The target was an excisionase family DNA binding domain-containing protein from Campylobacter ureolyticus: MENTITKQTPRMLRASQVAKLYSVSIPTVWRLVASGKLKTIKPTANITLFKADEVDEFFTTDIRTDKKD

The starting binder was an antibody Fv, with its heavy chain (HC) and light chain (LC) each numbered sequentially: VH: QVQLVQSGGEVKKPGASVKVSCKASGYTFTNYLISWVRQAPGQGLEWMGWINPHYGFTNYEQKFQGRVTMTTDTSTGTAYMELRSLTSDDTAVYYCARLYPSKSSKSGVRALGVWGQGTTVTVSS VL: DIQLTQSPDSLAVSLGERATINCKSSQSLFRSTSQKYVLAWYQQKPGQPPKLLIYWASTRASGVPDRFSGSGSGTDFTLTISSLQAEDVAVYYCQQSLLGPYTFGGGTKVDIK

The two are predicted to dock like this:
């Protein structure tokens, strides 16, 4: 919510939105969750969400961690 | 030493496709994302998307979704951007750019530190 | 999408004087995992590709002169050229890369008065 001045809620995505944004299949999103590469939040039993900035960080990860090329 | 060298300018008719290449050298190609940015004459910069050459992940700006395909050839260290169903609104200089590397894996610097020279695509009838 | 609004659209500054360019984001550019504002500044001269000046809002890229500095937090960011030189005549862009789609500001043209 762009206009929310009193809340600091992270932007949240559903698995289908993750798949569309990063050009992967929905089953691939769930495989990434199962392997621990993506974390989920379950505000209710029927709703599974992803923090948008954590998702973007994963898909843009430079494999040369802690070392400048 | 780090260089991105792009393919030459092209003139296309509406409805055609264009595929621009971006040859990388001087670094390990699969370690860095390649972004594509375009600039229409007299206009500002417009981000199109990026590709992660190691995993093959892509992220496209919504207006290009369905018309753009970004790929890489890791054996040659070359990135490609194909834009389909061209109109005169697609006349622009198209740049590839490499993300500036992070000093920490947790932070990931996603600034565009190295740029290709640009490829002019002109779409006219 | 995160919108970036630059101001002014253009400015003219006498040689040796300070130039100030503002960039306002539609939402905070803070990334909690890095504790950084993911905002960059670029310089573009006619006929050339853009050149990275500043990343993480305030960190100068390698080889960028000390007269260029970035500042700001939250949604409000500033690029300052402390003593304008002839070679600084260019268009300047801010860019966010916190969330895809990444976006650029509209640009600010800097000329010599």
């Amino acid at each position: 919510m762009e206009n929310t001045i009193t809340k600091q809620t992270p932007r949240m995505l559903r698995a289908s939105q993750v798949a569309k944004l990063y050009s992967v299949s929905i089953p691939t999103v769930w495989r990434l969750v199962a392997s621990g590469k993506l974390k989920t939040i379950k505000p209710t039993a029927n709703i599974t969400l992803f923090k948008a900035d954590e998702v973007d960080e994963f898909f843009t990860t430079d494999i040369r961690t802690d070392k400048k090329d | 030493q780090v260089q991105l060298v792009q393919s030459g300018g092209e003139v296309k008719k509406p409805g055609a496709s264009v595929k621009v290449s971006c040859k990388a050298s001087g670094y390990t190609f699969t370690n860095y994302l390649i972004s594509w940015v375009r600039q229409a004459p007299g206009q500002g910069l417009e981000w199109m998307g990026w590709i992660n050459p190691h995993y093959g992940f892509t992220n496209y700006e919504q207006k290009f979704q369905g018309r753009v395909t970004m790929t890489t050839d890791t054996s040659t260290g070359t990135a490609y951007m194909e834009l389909r169903s061209l109109t005169s609104d697609d006349t622009a200089v198209y740049y590839c750019a490499r993300l500036y590397p992070s000093k920490s894996s947790k932070s990931g610097v996603r600034a565009l530190g190295v740029w290709g020279q640009g490829t002019t695509v002109t779409v006219s009838s | 999408d995160i919108q970036l609004t630059q101001s002014p659209d253009s400015l003219a500054v006498s040689l040796g004087e300070r130039a100030t360019i503002n960039c306002k984001s539609s939402q905070s550019l803070f990334r909690s995992t890095s504790q950084k504002y993911v905002l960059a500044w670029y310089q573009q001269k006619p006929g050339q590709p853009p050149k990275l000046l500043i990343y993480w809002a305030s960190t100068r890229a390698s080889g960028v002169p000390d007269r260029f500095s970035g500042s700001g937090s939250g949604t409000d960011f500033t690029l300052t050229i402390s003593s304008l030189q002839a070679e600084d005549v260019a268009v300047y862009y801010c860019q966010q890369s916190l969330l895809g789609p990444y976006t650029f500001g509209g640009g600010t043209k800097v000329d010599i008065k």

The site combined helical target residues, including L21, Y22 and most of A52 to T61, with loops around R11, V24 and D62 to K67. All structures and binding effects here were computed, and none was measured. Each round was compared with the parent, the best design so far. The starting Fv had no reliable pose on the target.

Round 1 paired HC Y100V with HC R110Y, and predicted affinity held about level. CDR-H3 lost one aromatic ring and gained another at the cost of a positive charge, but the pose stayed uncertain.

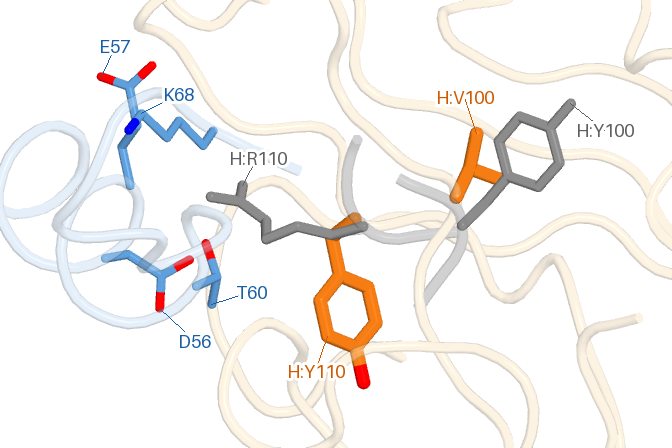
HC Y100V and R110Y are shown with target D56, E57, T60 and K68, with old side chains gray, new ones orange and target residues blue. Dashes in these pictures mark polar contacts in a single prediction; a bond that most other predictions lack is treated as absent in the text.

In round 2, LC Y102I ranked worse. It replaced a CDR-L3 ring with a branched aliphatic group, and there were no dependable contacts to explain the loss.

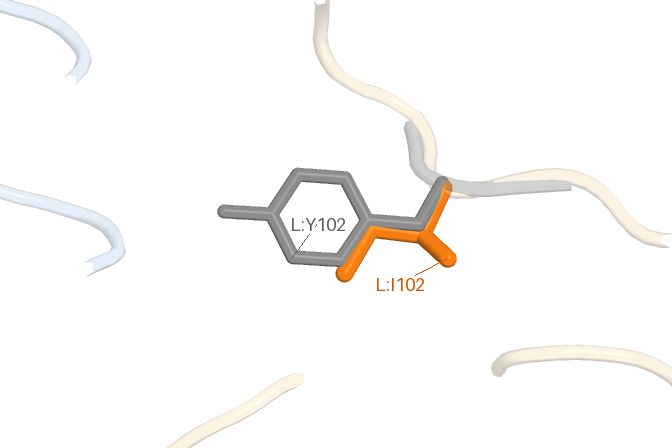
LC Y102I is shown with the old binder laid onto the new pose and no target residue close enough to draw.

HC L33I, in round 3, was predicted to be harmless. This CDR-H1 mutation only moved a branch in the side chain, and the pose remained unresolved.

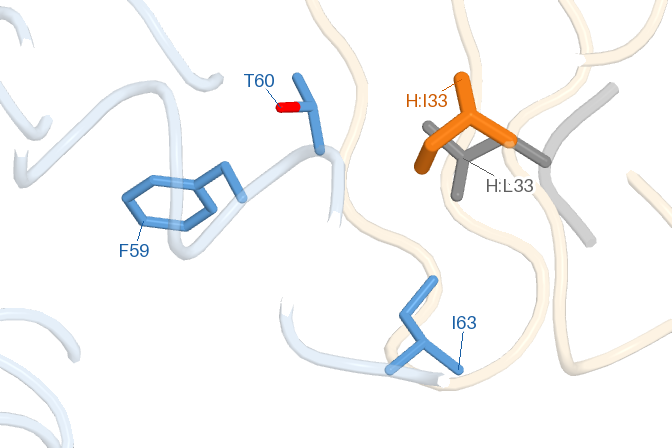
HC L33I is shown with target F59, T60 and I63.

Round 4 tried HC F57R, which was expected to reduce affinity. A hydrophobic CDR-H2 ring became a flexible cation, though neither version docked clearly enough to show why that mattered.

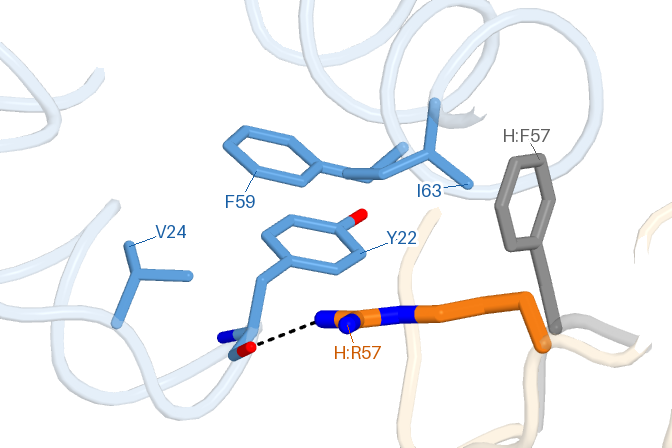
HC F57R is shown with target Y22, V24, F59 and I63, the old binder laid onto the new pose.

With HC Y32N and HC S102R in round 5, the ranking hardly moved. Shrinking a CDR-H1 residue and adding charge to CDR-H3 still gave no settled interface.

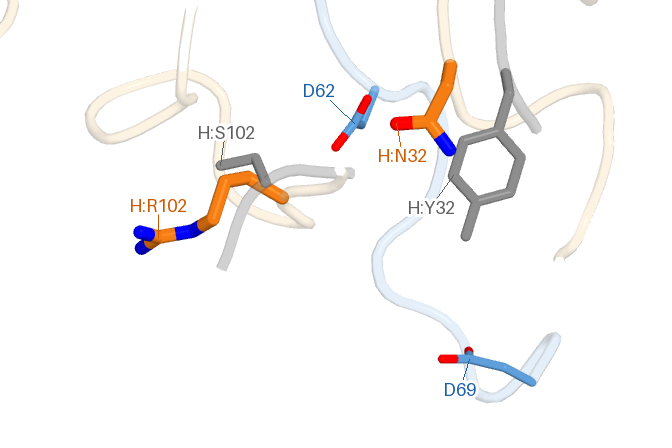
HC Y32N and S102R are shown with target D62 and D69.

Round 6 combined HC Y100E with LC R31D, and predicted affinity fell. Both added negative charge, plausibly a poor match for a site containing target D53, D56 and E57, but no trustworthy pose supported that reading. The starting Fv remained the parent.

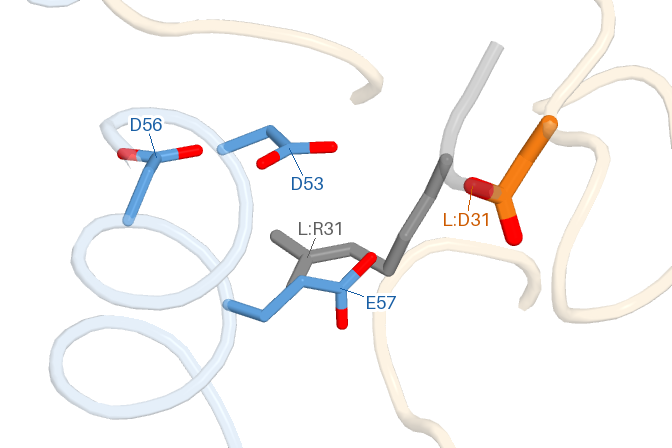
LC R31D is shown with target D53, D56 and E57.

HC R110K, in round 7, was expected to enhance affinity and became the new parent. A confident pose emerged, in which this CDR-H3 lysine formed a salt bridge with target D56 and lay against target T60. Both residues are positive, so lysine's slimmer tip may simply have fitted better.

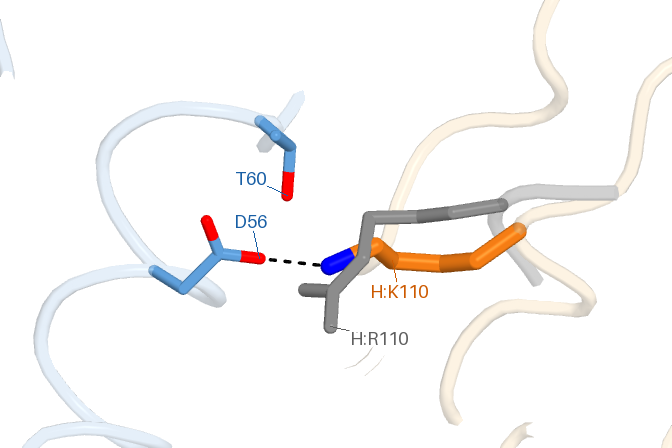
HC R110K is shown with target D56 and T60, the old binder laid onto the new pose.

In round 8, HC S104E with LC G100D ranked far worse. The serine had grazed target T65, and the CDR-L3 glycine had skimmed target L21, Y22 and D56. The variant had no reliable pose. An aspartate there could have crowded the surface or repelled target D56, although the glutamate may also have contributed.

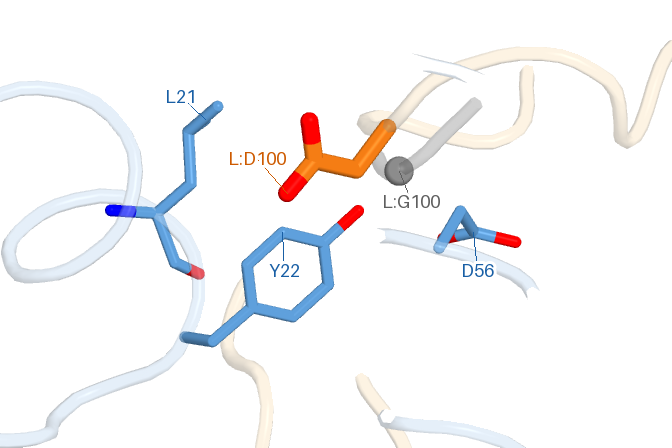
LC G100D is shown with target L21, Y22 and D56, the variant laid onto the parent's pose.

Round 9 returned to HC L33I, now alongside HC K110, and it was predicted to be harmful. Leucine had rested on target T60, while isoleucine left the pose uncertain. The contacts did not explain why so small a change mattered.

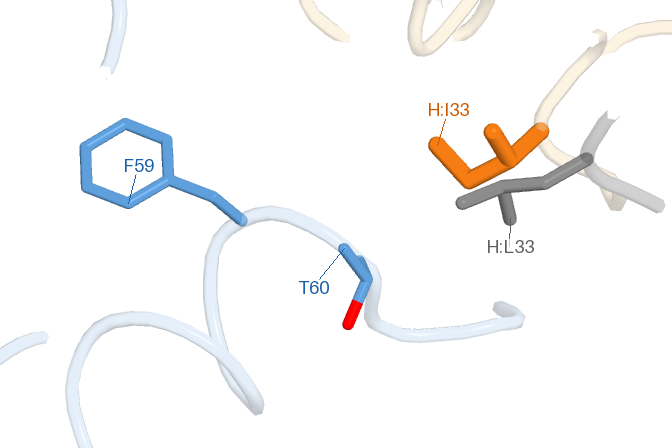
HC L33I is shown with target F59 and T60.

LC S97Y made the round 10 design less likely to bind, by the model. The small CDR-L3 serine had only brushed target D56, and with tyrosine the pose was no longer dependable. Perhaps the loop could not accommodate a ring there.

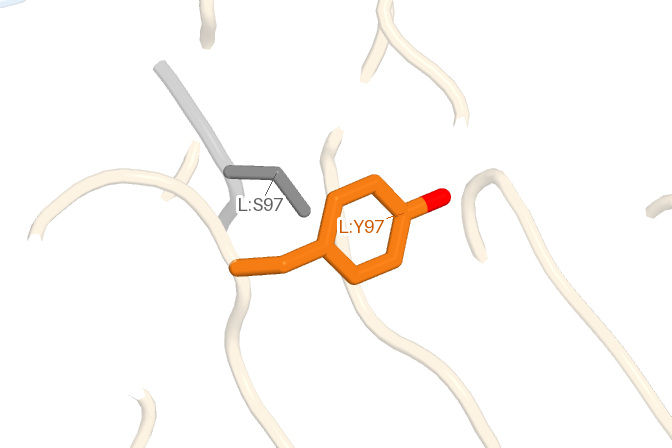
LC S97Y is shown with no target residue close enough to draw.

Round 11 brought HC L33P with HC F57I, and predicted affinity fell. The leucine had touched target T60, and the phenylalanine had nestled against target V24, F58 and F59. No clear pose survived. Proline may have strained CDR-H1, or isoleucine may have covered the hydrophobic patch less well.

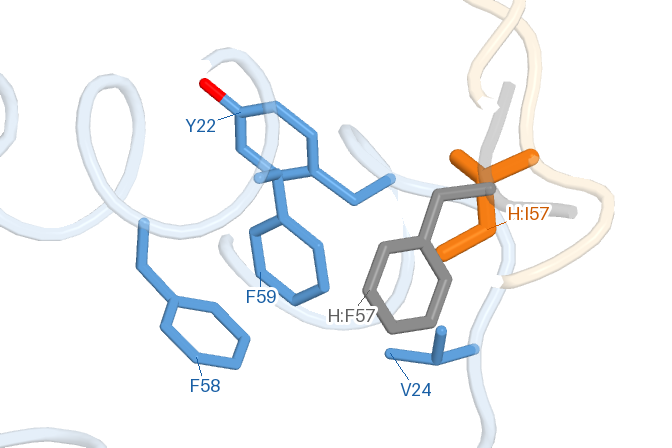
HC F57I is shown with target Y22, V24, F58 and F59.

In round 12, LC P101L was predicted to be helpful and was carried forward. Neither residue touched the target consistently, but the pose shifted. HC Y55 gained packing on target K37, LC R31 met target D53, and HC N59 replaced HC T58 in hydrogen bonding to target S23. HC P101 lost its contact with target D62, and HC S102 its bond to the target E57 backbone. The benefit was probably indirect, perhaps from relaxing CDR-L3.

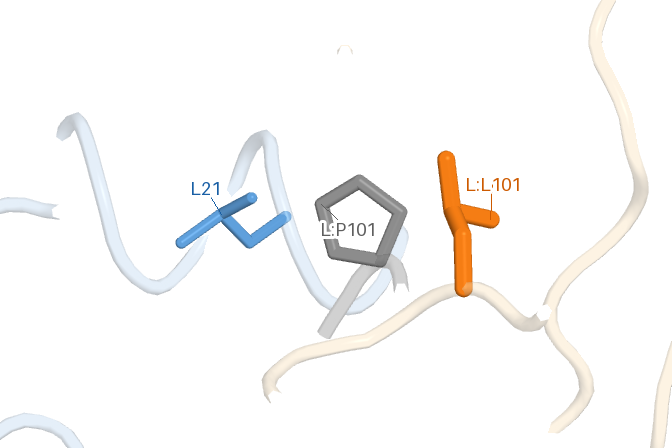
LC P101L is shown with target L21.

HC L99H, in round 13, ranked worse. Leucine and histidine alike only grazed target T60. As the pose moved, HC K110 gained a hydrogen bond to that threonine, and LC T33 traded packing on target E57 for target E54. These exchanges offered no clear explanation.

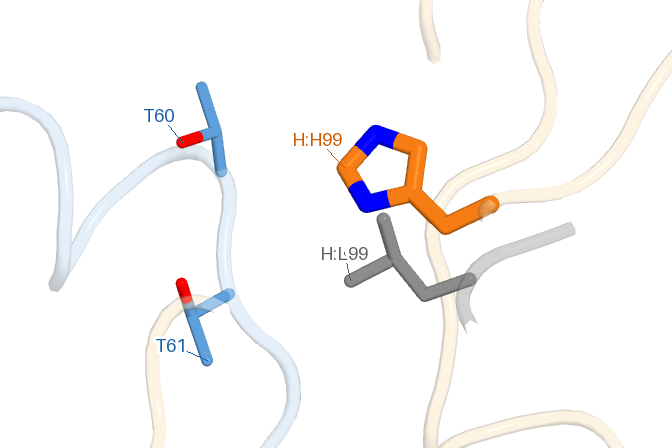
HC L99H is shown with target T60 and T61.

Round 14 tested HC S105V, and predicted affinity was essentially unchanged. Serine had lightly touched target T61, D62 and R64, whereas valine bonded to target T61 through its own backbone. Such a bond needs no particular side chain, which may explain the tolerance. The parent kept its serine.

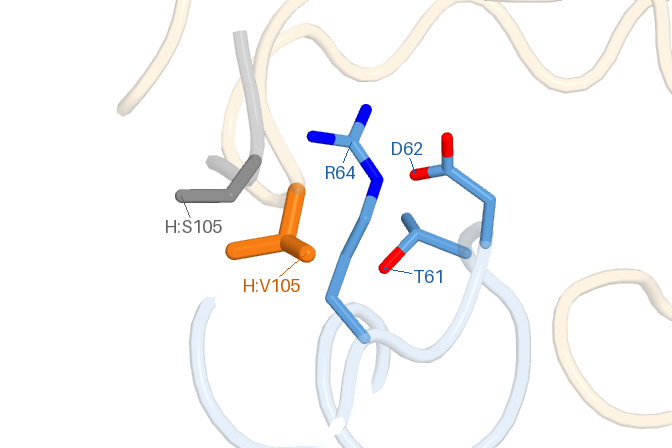
HC S105V is shown with target T61, D62 and R64, the old binder laid onto the new pose.

HC L33W and LC Q27E, in round 15, were expected to reduce affinity sharply. Tryptophan kept leucine's packing on target T60 and added a hydrogen bond to its backbone. The CDR-L1 glutamate just reached target R11, where glutamine had made no lasting contact. However, the pose shifted, separating HC Y55 from target K37 and breaking the hydrogen bond from LC T33 to target E57. The bulky indole may have displaced the Fv, but the two mutations were not separated.

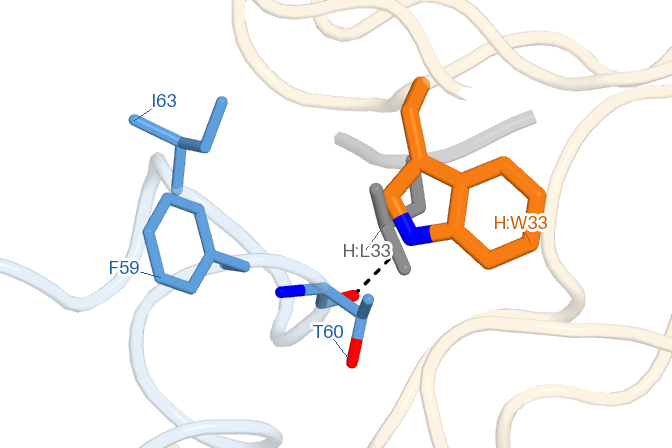
HC L33W is shown with target F59, T60 and I63.

Round 16 paired HC L33I with HC V109L, and predicted affinity rose, giving a new parent. Isoleucine sat on target T60 as leucine had. In CDR-H3, the longer leucine just reached target T61, where valine had made no regular contact, while LC T33 lost its packing on target E57. HC L33I alone had been neutral or harmful in earlier parents, so the gain could have come from HC V109L, the pairing or the changed background.

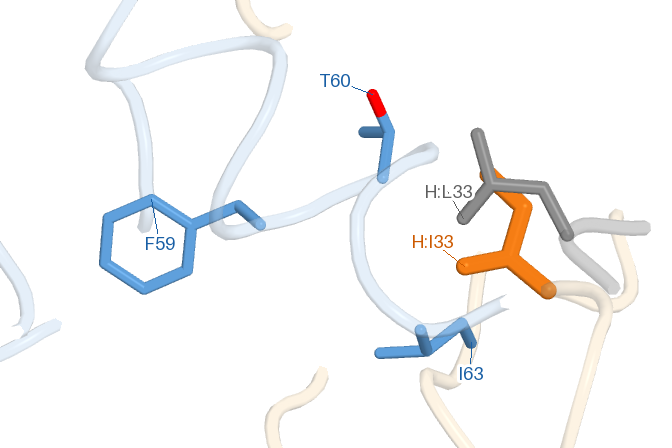
HC L33I is shown with target F59, T60 and I63.

In round 17, HC K110R with LC F30L ranked far worse. Arginine kept the salt bridge to target D56 and the packing on target T60 and T61, adding a hydrogen bond to T60 but no longer packing on D56. The CDR-L1 leucine still touched target Q8 but lacked phenylalanine's backbone bond to target R11. Elsewhere, HC N31, N52 and S102 lost contacts with target T65, I63 and R64, respectively. The arginine was suspect given round 7, although LC F30L could have shared the blame.

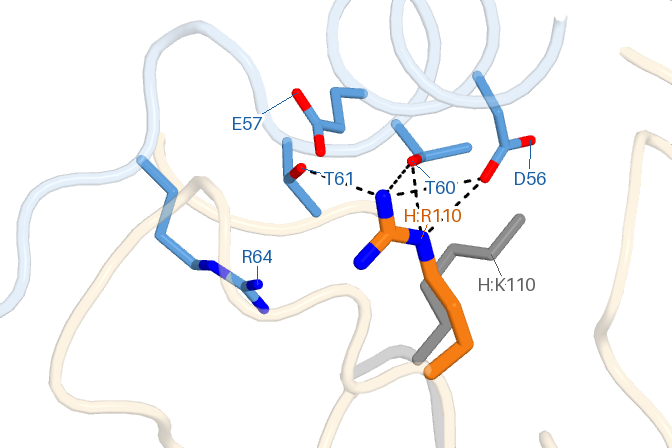
HC K110R is shown with target D56, E57, T60, T61 and R64.

The best design came from round 16 and carried HC L33I, V109L and R110K with LC P101L. It had a confident predicted interface and ranked far better than the start: VH: QVQLVQSGGEVKKPGASVKVSCKASGYTFTNYIISWVRQAPGQGLEWMGWINPHYGFTNYEQKFQGRVTMTTDTSTGTAYMELRSLTSDDTAVYYCARLYPSKSSKSGLKALGVWGQGTTVTVSS VL: DIQLTQSPDSLAVSLGERATINCKSSQSLFRSTSQKYVLAWYQQKPGQPPKLLIYWASTRASGVPDRFSGSGSGTDFTLTISSLQAEDVAVYYCQQSLLGLYTFGGGTKVDIK

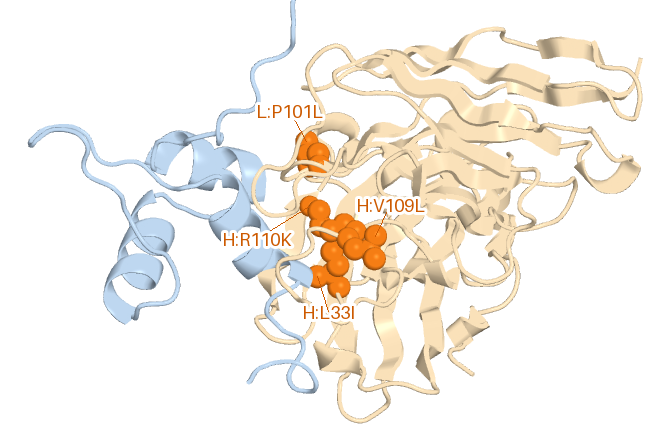
The whole final complex is shown with the target pale blue, the binder pale orange and side chains that differ from the start as orange spheres.

For this target, the predictions favored positive side chains facing the acidic helix. Lysine was preferred to arginine at HC 110, beside target D56 and T60, while LC R31 bridged target D56 and E57. Next door, CDR-H2 aromatics covered a largely hydrophobic surface: HC W50 on target Y22, F59 and T60, HC Y55 on target K37, F58 and I63, and HC F57 on target V24, T28, L32, F58 and F59. Polar residues lined the edges, with HC N31 bonding to target T65 and D66, HC N59 to target S23, and LC S32 and T33 to target D53.

The predictions also favored leucine over proline at LC 101, leucine over histidine at HC 99, and a medium aliphatic residue at HC 33, where isoleucine succeeded only alongside HC L109. They argued against a bulky ring at LC 97 and against replacing HC F57 or LC Y102. Every variant with added acidic residues also ranked worse, including those at LC 31 and LC 100 near the target's own acids, though each carried two mutations. Above all, the model favored keeping the whole interface seated, since an extra hydrogen bond did not make up for contacts lost elsewhere.